# Mutations in a minibinder against a bacterial DUF1579 domain-containing protein

Target sequence: MARAIASIAAALLLWAGPLWAQASPPEPAPEGVSQLRHVIGLWDVTTEFIGEDGSSRVLEGQYRFGWVVPDRVVSGMSTLPALNQASGILFFLRPASHEIEMVSVGADGHLWRMTGPDTGETRVTPDTPMADGSSLMLRFTRYDIGRDSFRSRMEISTDGGESWRIGNRQHFRRAEGG

Starting binder sequence: SDEALAEFFFTMFKAGAYAVEIMDLLEDNGFDVKEFSKKLENRKLSPEDKAKLKKALEKMKKTNPKKAEFLLKQLK

Predicted structure:
Amino acid sequence: MARAIASIAAALLLWAGPLWAQASPPEPAPEGVSQLRHVIGLWDVTTEFIGEDGSSRVLEGQYRFGWVVPDRVVSGMSTLPALNQASGILFFLRPASHEIEMVSVGADGHLWRMTGPDTGETRVTPDTPMADGSSLMLRFTRYDIGRDSFRSRMEISTDGGESWRIGNRQHFRRAEGG
Amino acid sequence: SDEALAEFFFTMFKAGAYAVEIMDLLEDNGFDVKEFSKKLENRKLSPEDKAKLKKALEKMKKTNPKKAEFLLKQLK
Repeated sequence: MARAIASIAAALLLWAGPLWAQASPPEPAPEGVSQLRHVIGLWDVTTEFIGEDGSSRVLEGQYRFGWVVPDRVVSGMSTLPALNQASGILFFLRPASHEIEMVSVGADGHLWRMTGPDTGETRVTPDTPMADGSSLMLRFTRYDIGRDSFRSRMEISTDGGESWRIGNRQHFRRAEGG
Repeated sequence: SDEALAEFFFTMFKAGAYAVEIMDLLEDNGFDVKEFSKKLENRKLSPEDKAKLKKALEKMKKTNPKKAEFLLKQLK
């Protein structure tokens, strides 16, 4: 009885040590922290929606981002008034998996989740099955990144990520007062 | 079903995947895009709205059969 109790306690202490070490996530990539820091503030955004035939429509909106947990968790919102759209956003690091993730949800409660490496500027949604058996994936890439501006494109796949077409291009310009 | 119709349009419209095509379809058939989006978000598309939309897609088959068939398949 006493030896068995002592043996169990020793085994638990050995396991507690490794478990404690595993509970400390790795440091996120500096690029991921920089991406979160960069988006903080208010942005005027011009979105060019692009149809399959190359025709386009241009709409204006805004994004706003602020810290919840410095260097780790950002909250925000986006609006697109011409379409009566508004969304809540979380944008955050996942250090244990070396990922950066954005989630977005509007009035309908449909959650959009886009994930990518915390070393890069590209995030992709999971494959979402549609009623006709095809899939829908969206891929978002930031580029031409400056202090007070950047661009983003959204690409669409309906074949499980085998091919992609452009769905929109966005131009973010930092707004005053944000 | 009508619920499936609403979910499809909401997903495709909100995701922006076919935003230009949907806005064109709506405007060409007398819908106000902003008011349609508001109705869709609140699940208040009327049977008349849905019938008008289906009729617009059937008419589209004559001028753009590939796109019309794709959109009609999503409405199932």

All structures and outcomes described here are model predictions, not experimental results.

## 1. G16Y, K67Y and K73R

With these mutations, predicted association deteriorates sharply relative to the template (the best binder so far, here the starting one). Binder Gly16, in the loop after helix 1, grazes target Phe49 and Met154, and tyrosine may not fit there. The mutant cannot be placed reliably, however, so the cause is unresolved and the template stays.

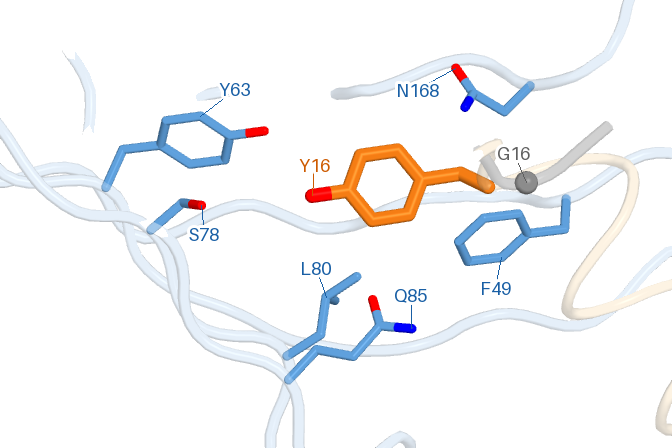
G16Y near target Phe49, Tyr63 and Leu80, with the old side chain in gray, the new one in orange and target residues in blue. The close-ups each come from a single predicted structure, whose polar contacts are dashed; the text goes by what most predictions agree on, which may be fewer bonds.

## 2. A15S and A19V

This mutant shows better predicted binding and becomes the template. In helix 1, Ser15 rests against target Trp112 as alanine does. In helix 2, Val19 keeps alanine's contact with target Phe49 and also reaches Leu83. Fuller hydrophobic packing is a plausible explanation, although the mutations are not tested separately.

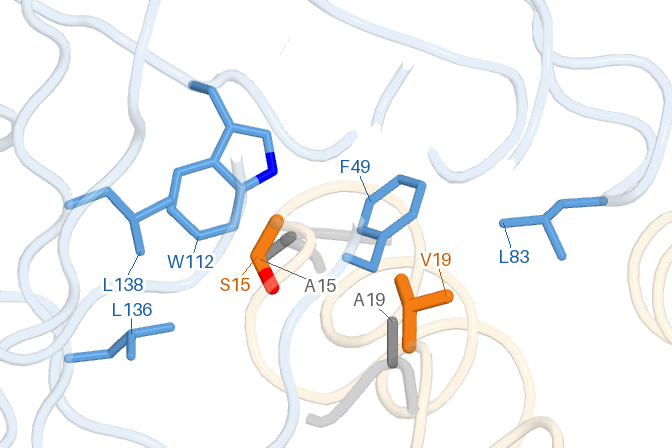
A15S and A19V with target Phe49, Leu83 and Trp112.

## 3. V19Y, D24K and F70R

Against the template, this mutant is predicted to be far worse and is discarded. Tyr19 extends to target Arg57 and Leu59, while binder Val20 loses contact with Arg57. Lys24 replaces a salt bridge to that arginine with a like charge. In helix 5, Arg70 gains a salt bridge to target Asp132 but gives up packing on Ala131. Crowding and repulsion around Arg57 may outweigh the gain.

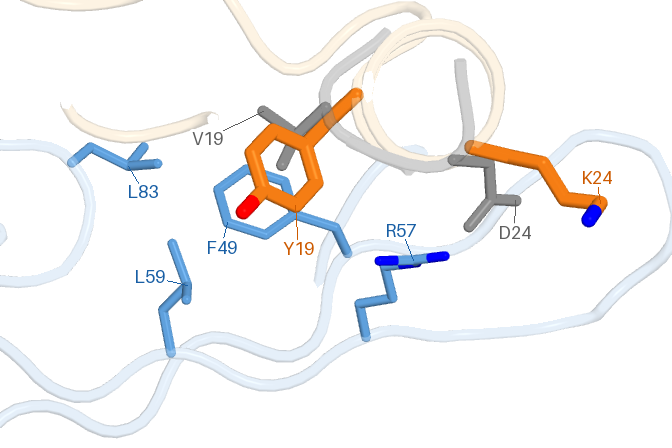
V19Y and D24K with target Phe49, Arg57, Leu59 and Leu83.

## 4. F10L and S37D

With F10L and S37D, the target is expected to be held more tightly, and both are carried forward. Leu10 makes less contact with target Asp108 than phenylalanine does. In helix 3, Asp37 trades serine's hydrogen bond to the target Leu83 backbone for one to Asn84. The benefit may be indirect, since binder Phe8 now meets target Met130 and Asp132, and binder Lys67 hydrogen-bonds to Ser134.

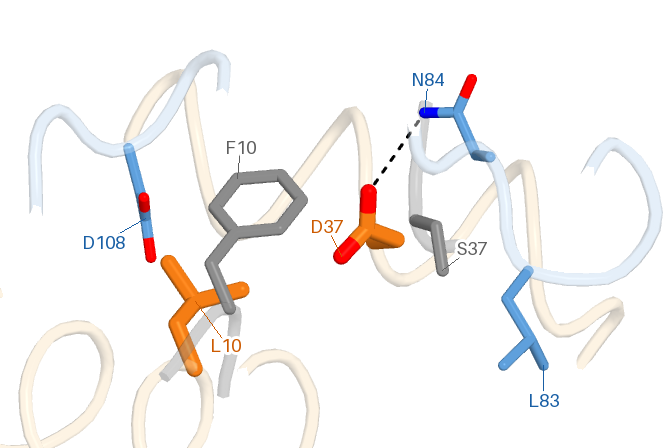
S37D and F10L with target Leu83, Asn84 and Asp108.

## 5. V19A and E27V

This mutant likely ranks far below the template as a binder and is set aside. Ala19 retains target Phe49 but no longer reaches Leu83, reversing the contact gained in mutant 2. Val27, also in helix 2, cannot replace glutamate's salt bridge to target Arg57. Either loss could contribute.

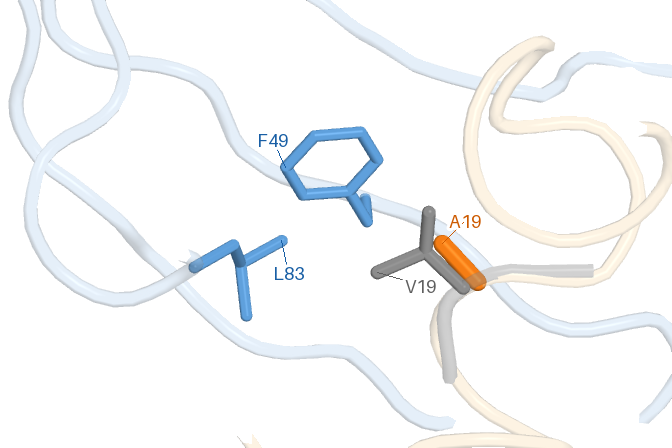
V19A with target Phe49 and Leu83.

## 6. A17R and K67D

Modelled association deteriorates markedly with this pair, so the template is unchanged. In the loop, Arg17 keeps alanine's contacts with target Ile156 and Arg165 and adds Leu136 packing and a hydrogen bond to Ser134. Asp67 loses lysine's hydrogen bond to Ser134 and turns its salt bridge with target Asp132 into a meeting of like charges. This reversal is the likelier liability, though a cost from the bulky arginine is not excluded.

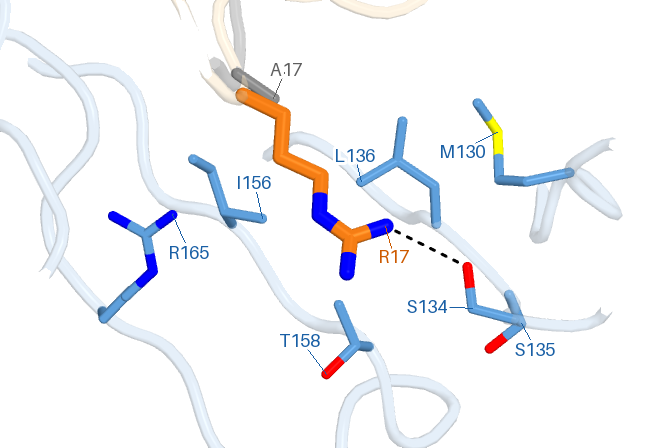
A17R with target Ser134, Leu136, Ile156 and Arg165.

## 7. M12L and D37N

The mutant shows essentially unchanged predicted binding and is not adopted. Leu12 sits more firmly against target Met130 than methionine does. Asn37 exchanges the hydrogen bond to target Asn84 for packing on Leu83 and a hydrogen bond to its backbone. Binder Phe8 and Lys34 lose contact with target Met130 and Ala82, respectively, so gains and losses may cancel.

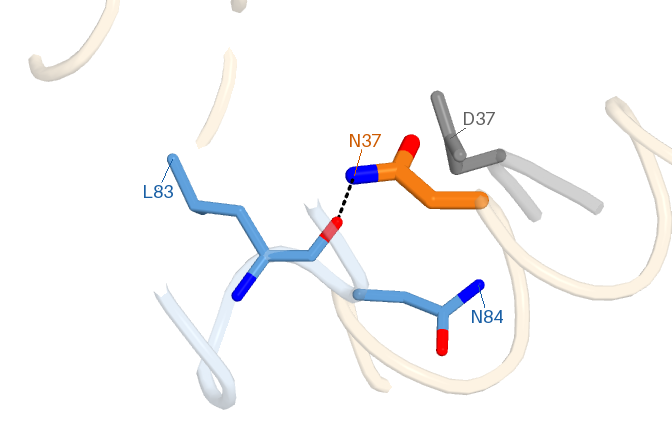
D37N with target Leu83 and Asn84.

## 8. V20I and F70M

The computed comparison puts this mutant far behind the template, which is retained. Ile20 keeps valine's contacts with target Phe49, Ile50, Gly51 and Arg57 but loses Ser56. Met70 makes no stable contact, whereas phenylalanine lies against target Ala131 and Asp132. Binder Phe8 and Lys67 also release Asp132, suggesting that the ring helps organize this patch.

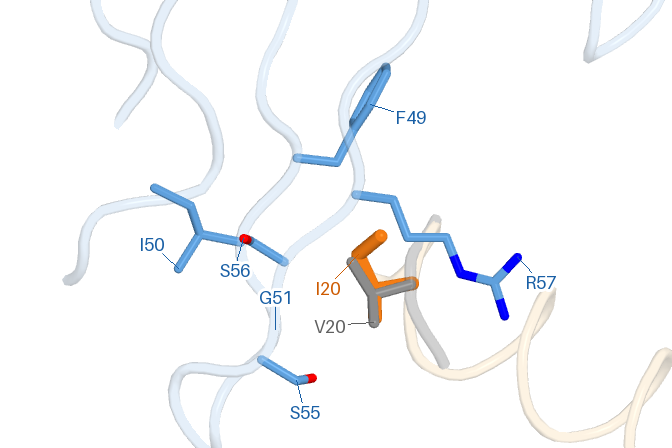
V20I with target Phe49, Ile50, Gly51, Ser56 and Arg57.

## 9. K14Y, K34W and F70I

These mutations are expected to weaken the hold on the target and are dropped. In helix 1, Tyr14 adds target Gly106, Ala107 and Asp108 to lysine's contact with Gln85. In helix 3, Trp34 trades packing on target Ala82 for a hydrogen bond to the Pro81 backbone. Ile70 keeps target Asp132 but loses Ala131. The added contacts do not explain the decline, and removing the ring at position 70 is only one candidate.

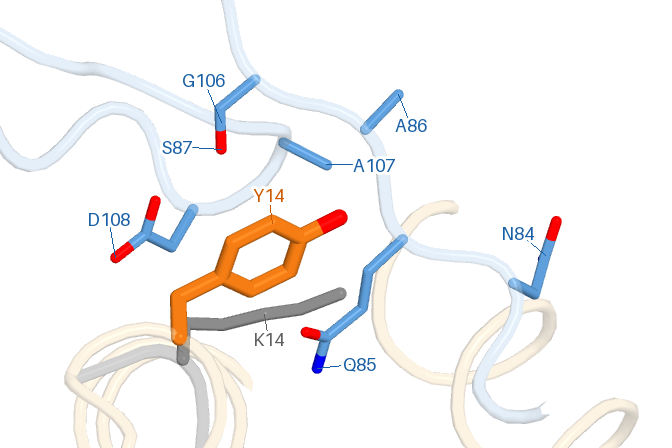
K14Y with target Gln85, Gly106, Ala107 and Asp108.

## 10. K14H and M60F

With K14H and M60F, the binder likely ranks above the template and replaces it. His14 preserves packing on target Gln85 and adds a hydrogen bond to Asp108, a plausible benefit of a compact, polar ring. Position 60, in helix 4, has no lasting target contact in either form, so any contribution from it is presumably indirect.

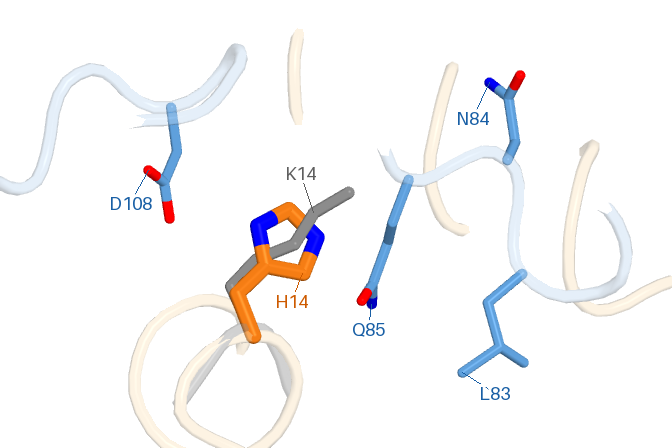
K14H with target Gln85 and Asp108.

## 11. D37N, K54R and F70Y

Predicted association improves, and all three mutations enter the template. Asp37 by now only brushes the target, whereas Asn37 lies against Leu83 and hydrogen-bonds to its backbone. Tyr70 preserves the aromatic contact with target Ala131 and Asp132, and Arg54 in helix 4 stays off the interface. Binder Thr11 shifts from target Trp112 and Met130 to Asp108 and His110. D37N also appears in the neutral mutant 7, so it cannot simply be credited with the gain.

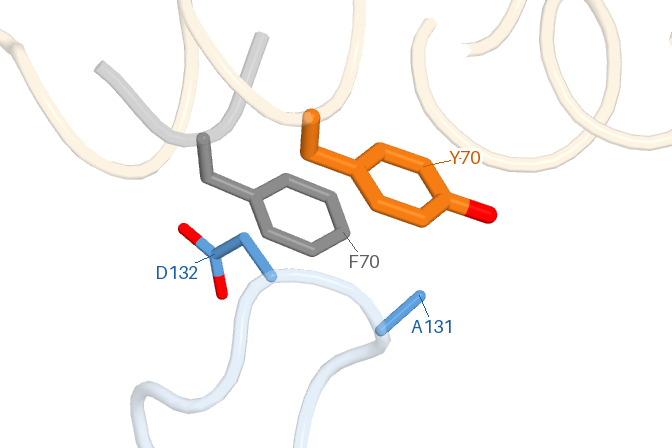
F70Y with target Ala131 and Asp132.

## 12. E27W and V33E

This mutant shows much poorer predicted binding and is discarded. Tryptophan removes the charge that pairs binder Glu27 with target Arg57, while glutamate adds one in helix 3, where Val33 skims target Ala82 and Leu83. Both could be unfavorable, but no dependable binding pose emerges to distinguish them.

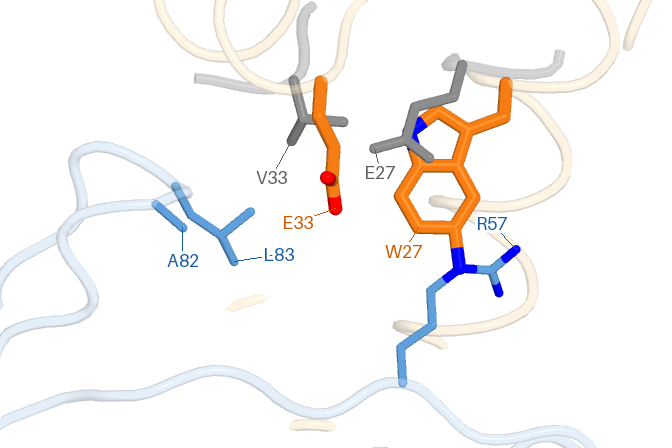
V33E and E27W with target Arg57, Ala82 and Leu83.

## 13. L10N and H14F

The prediction for this pair is worse than for the template, which stays. Asn10 contacts target Asp108 as leucine does. In the current template, His14 hydrogen-bonds to target Gln85, Ser87, Ser104 and Asp108 and packs against Val105 and Trp112. Phe14 instead lies on Gln85, Ala86 and Gly106 without those bonds, which suggests that ring shape alone is insufficient here.

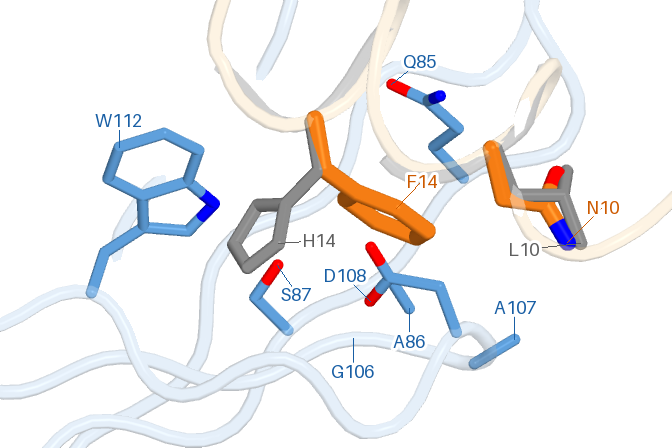
H14F and L10N with target Gln85, Ser87, Gly106, Asp108 and Trp112.

## 14. F8R and M12V

With these helix 1 mutations, the target is expected to be held more weakly, and neither is kept. Phe8 lies against target Ala131 and Asp132, but Arg8 only grazes Ala131 and forms no salt bridge. The shorter Val12 loses methionine's contact with target Met130. Reduced nonpolar coverage of this patch probably contributes.

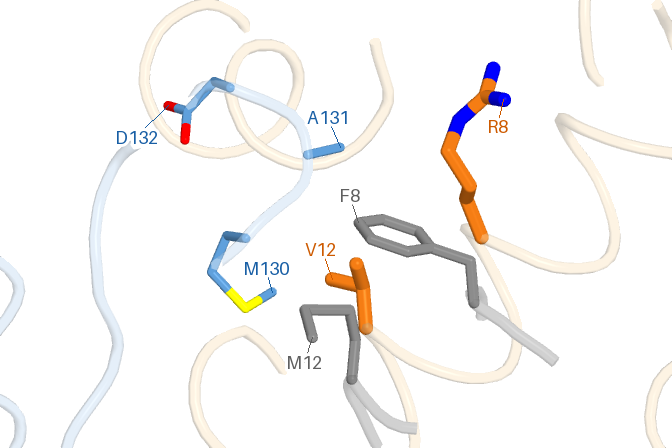
F8R and M12V with target Met130, Ala131 and Asp132.

## 15. E21P and K34E

This mutant likely ranks alongside the template as a binder and is not adopted. In helix 2, Pro21 removes both a hydrogen bond to the target Glu52 backbone and a nearby like charge, effects that may offset each other. Glu34 keeps contact with target Asn84 and exchanges Pro81 packing for a backbone hydrogen bond with Ala82.

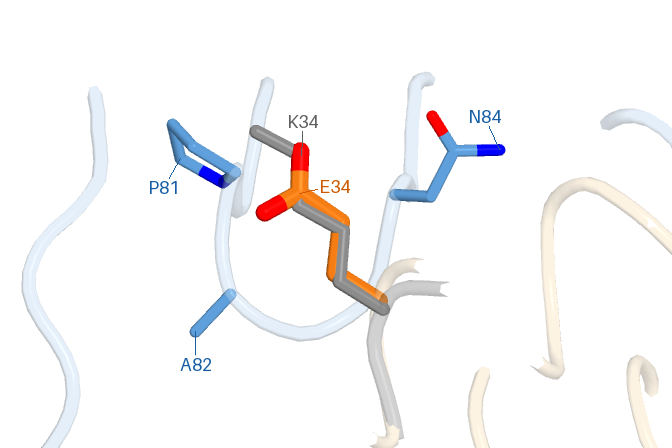
K34E with target Pro81, Ala82 and Asn84.

## Final design and target preferences

The best design is mutant 11, predicted to bind far better than the starting binder, with a confidently modelled interface. Relative to the start, it carries F10L, K14H, A15S, A19V, S37N, K54R, M60F and F70Y.

Final binder sequence: SDEALAEFFLTMFHSGAYVVEIMDLLEDNGFDVKEFNKKLENRKLSPEDKAKLRKALEKFKKTNPKKAEYLLKQLK

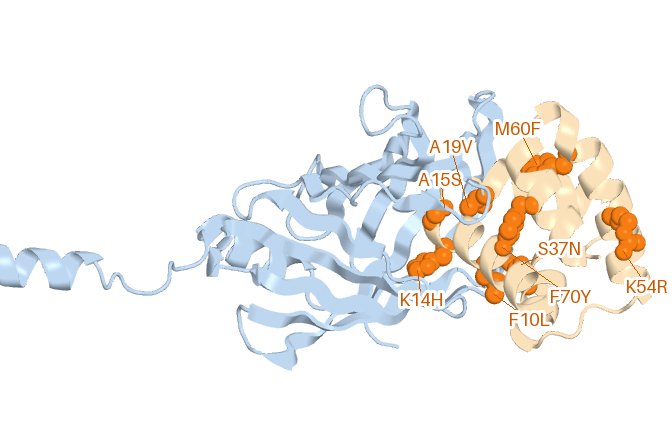
The final complex, with the target in pale blue, the binder in pale orange and side chains that differ from the start as orange spheres.

Because every mutant combines mutations, preferences at single positions remain inferences. In helix 2, the predictions favor compact hydrophobic residues, Val19 and Val20, against target Phe49, with acidic Asp24 and Glu27 pairing with target Arg57. They favor a polar ring, His14, at target Gln85, Ser87, Ser104 and Asp108, and a small polar side chain at position 37 beside target Leu83 and Asn84. Along target Met130 to Asp132, they favor aromatic residues at binder positions 8 and 70, methionine or leucine at 12, and a positive charge at 67.

Changes to avoid, on the evidence of mutants with poorer predicted binding, include removing either acid facing target Arg57, placing an acid at binder position 67, and losing the ring at 8 or 70. The same caution applies to tyrosine or alanine at 19, isoleucine at 20, and phenylalanine or tyrosine at 14.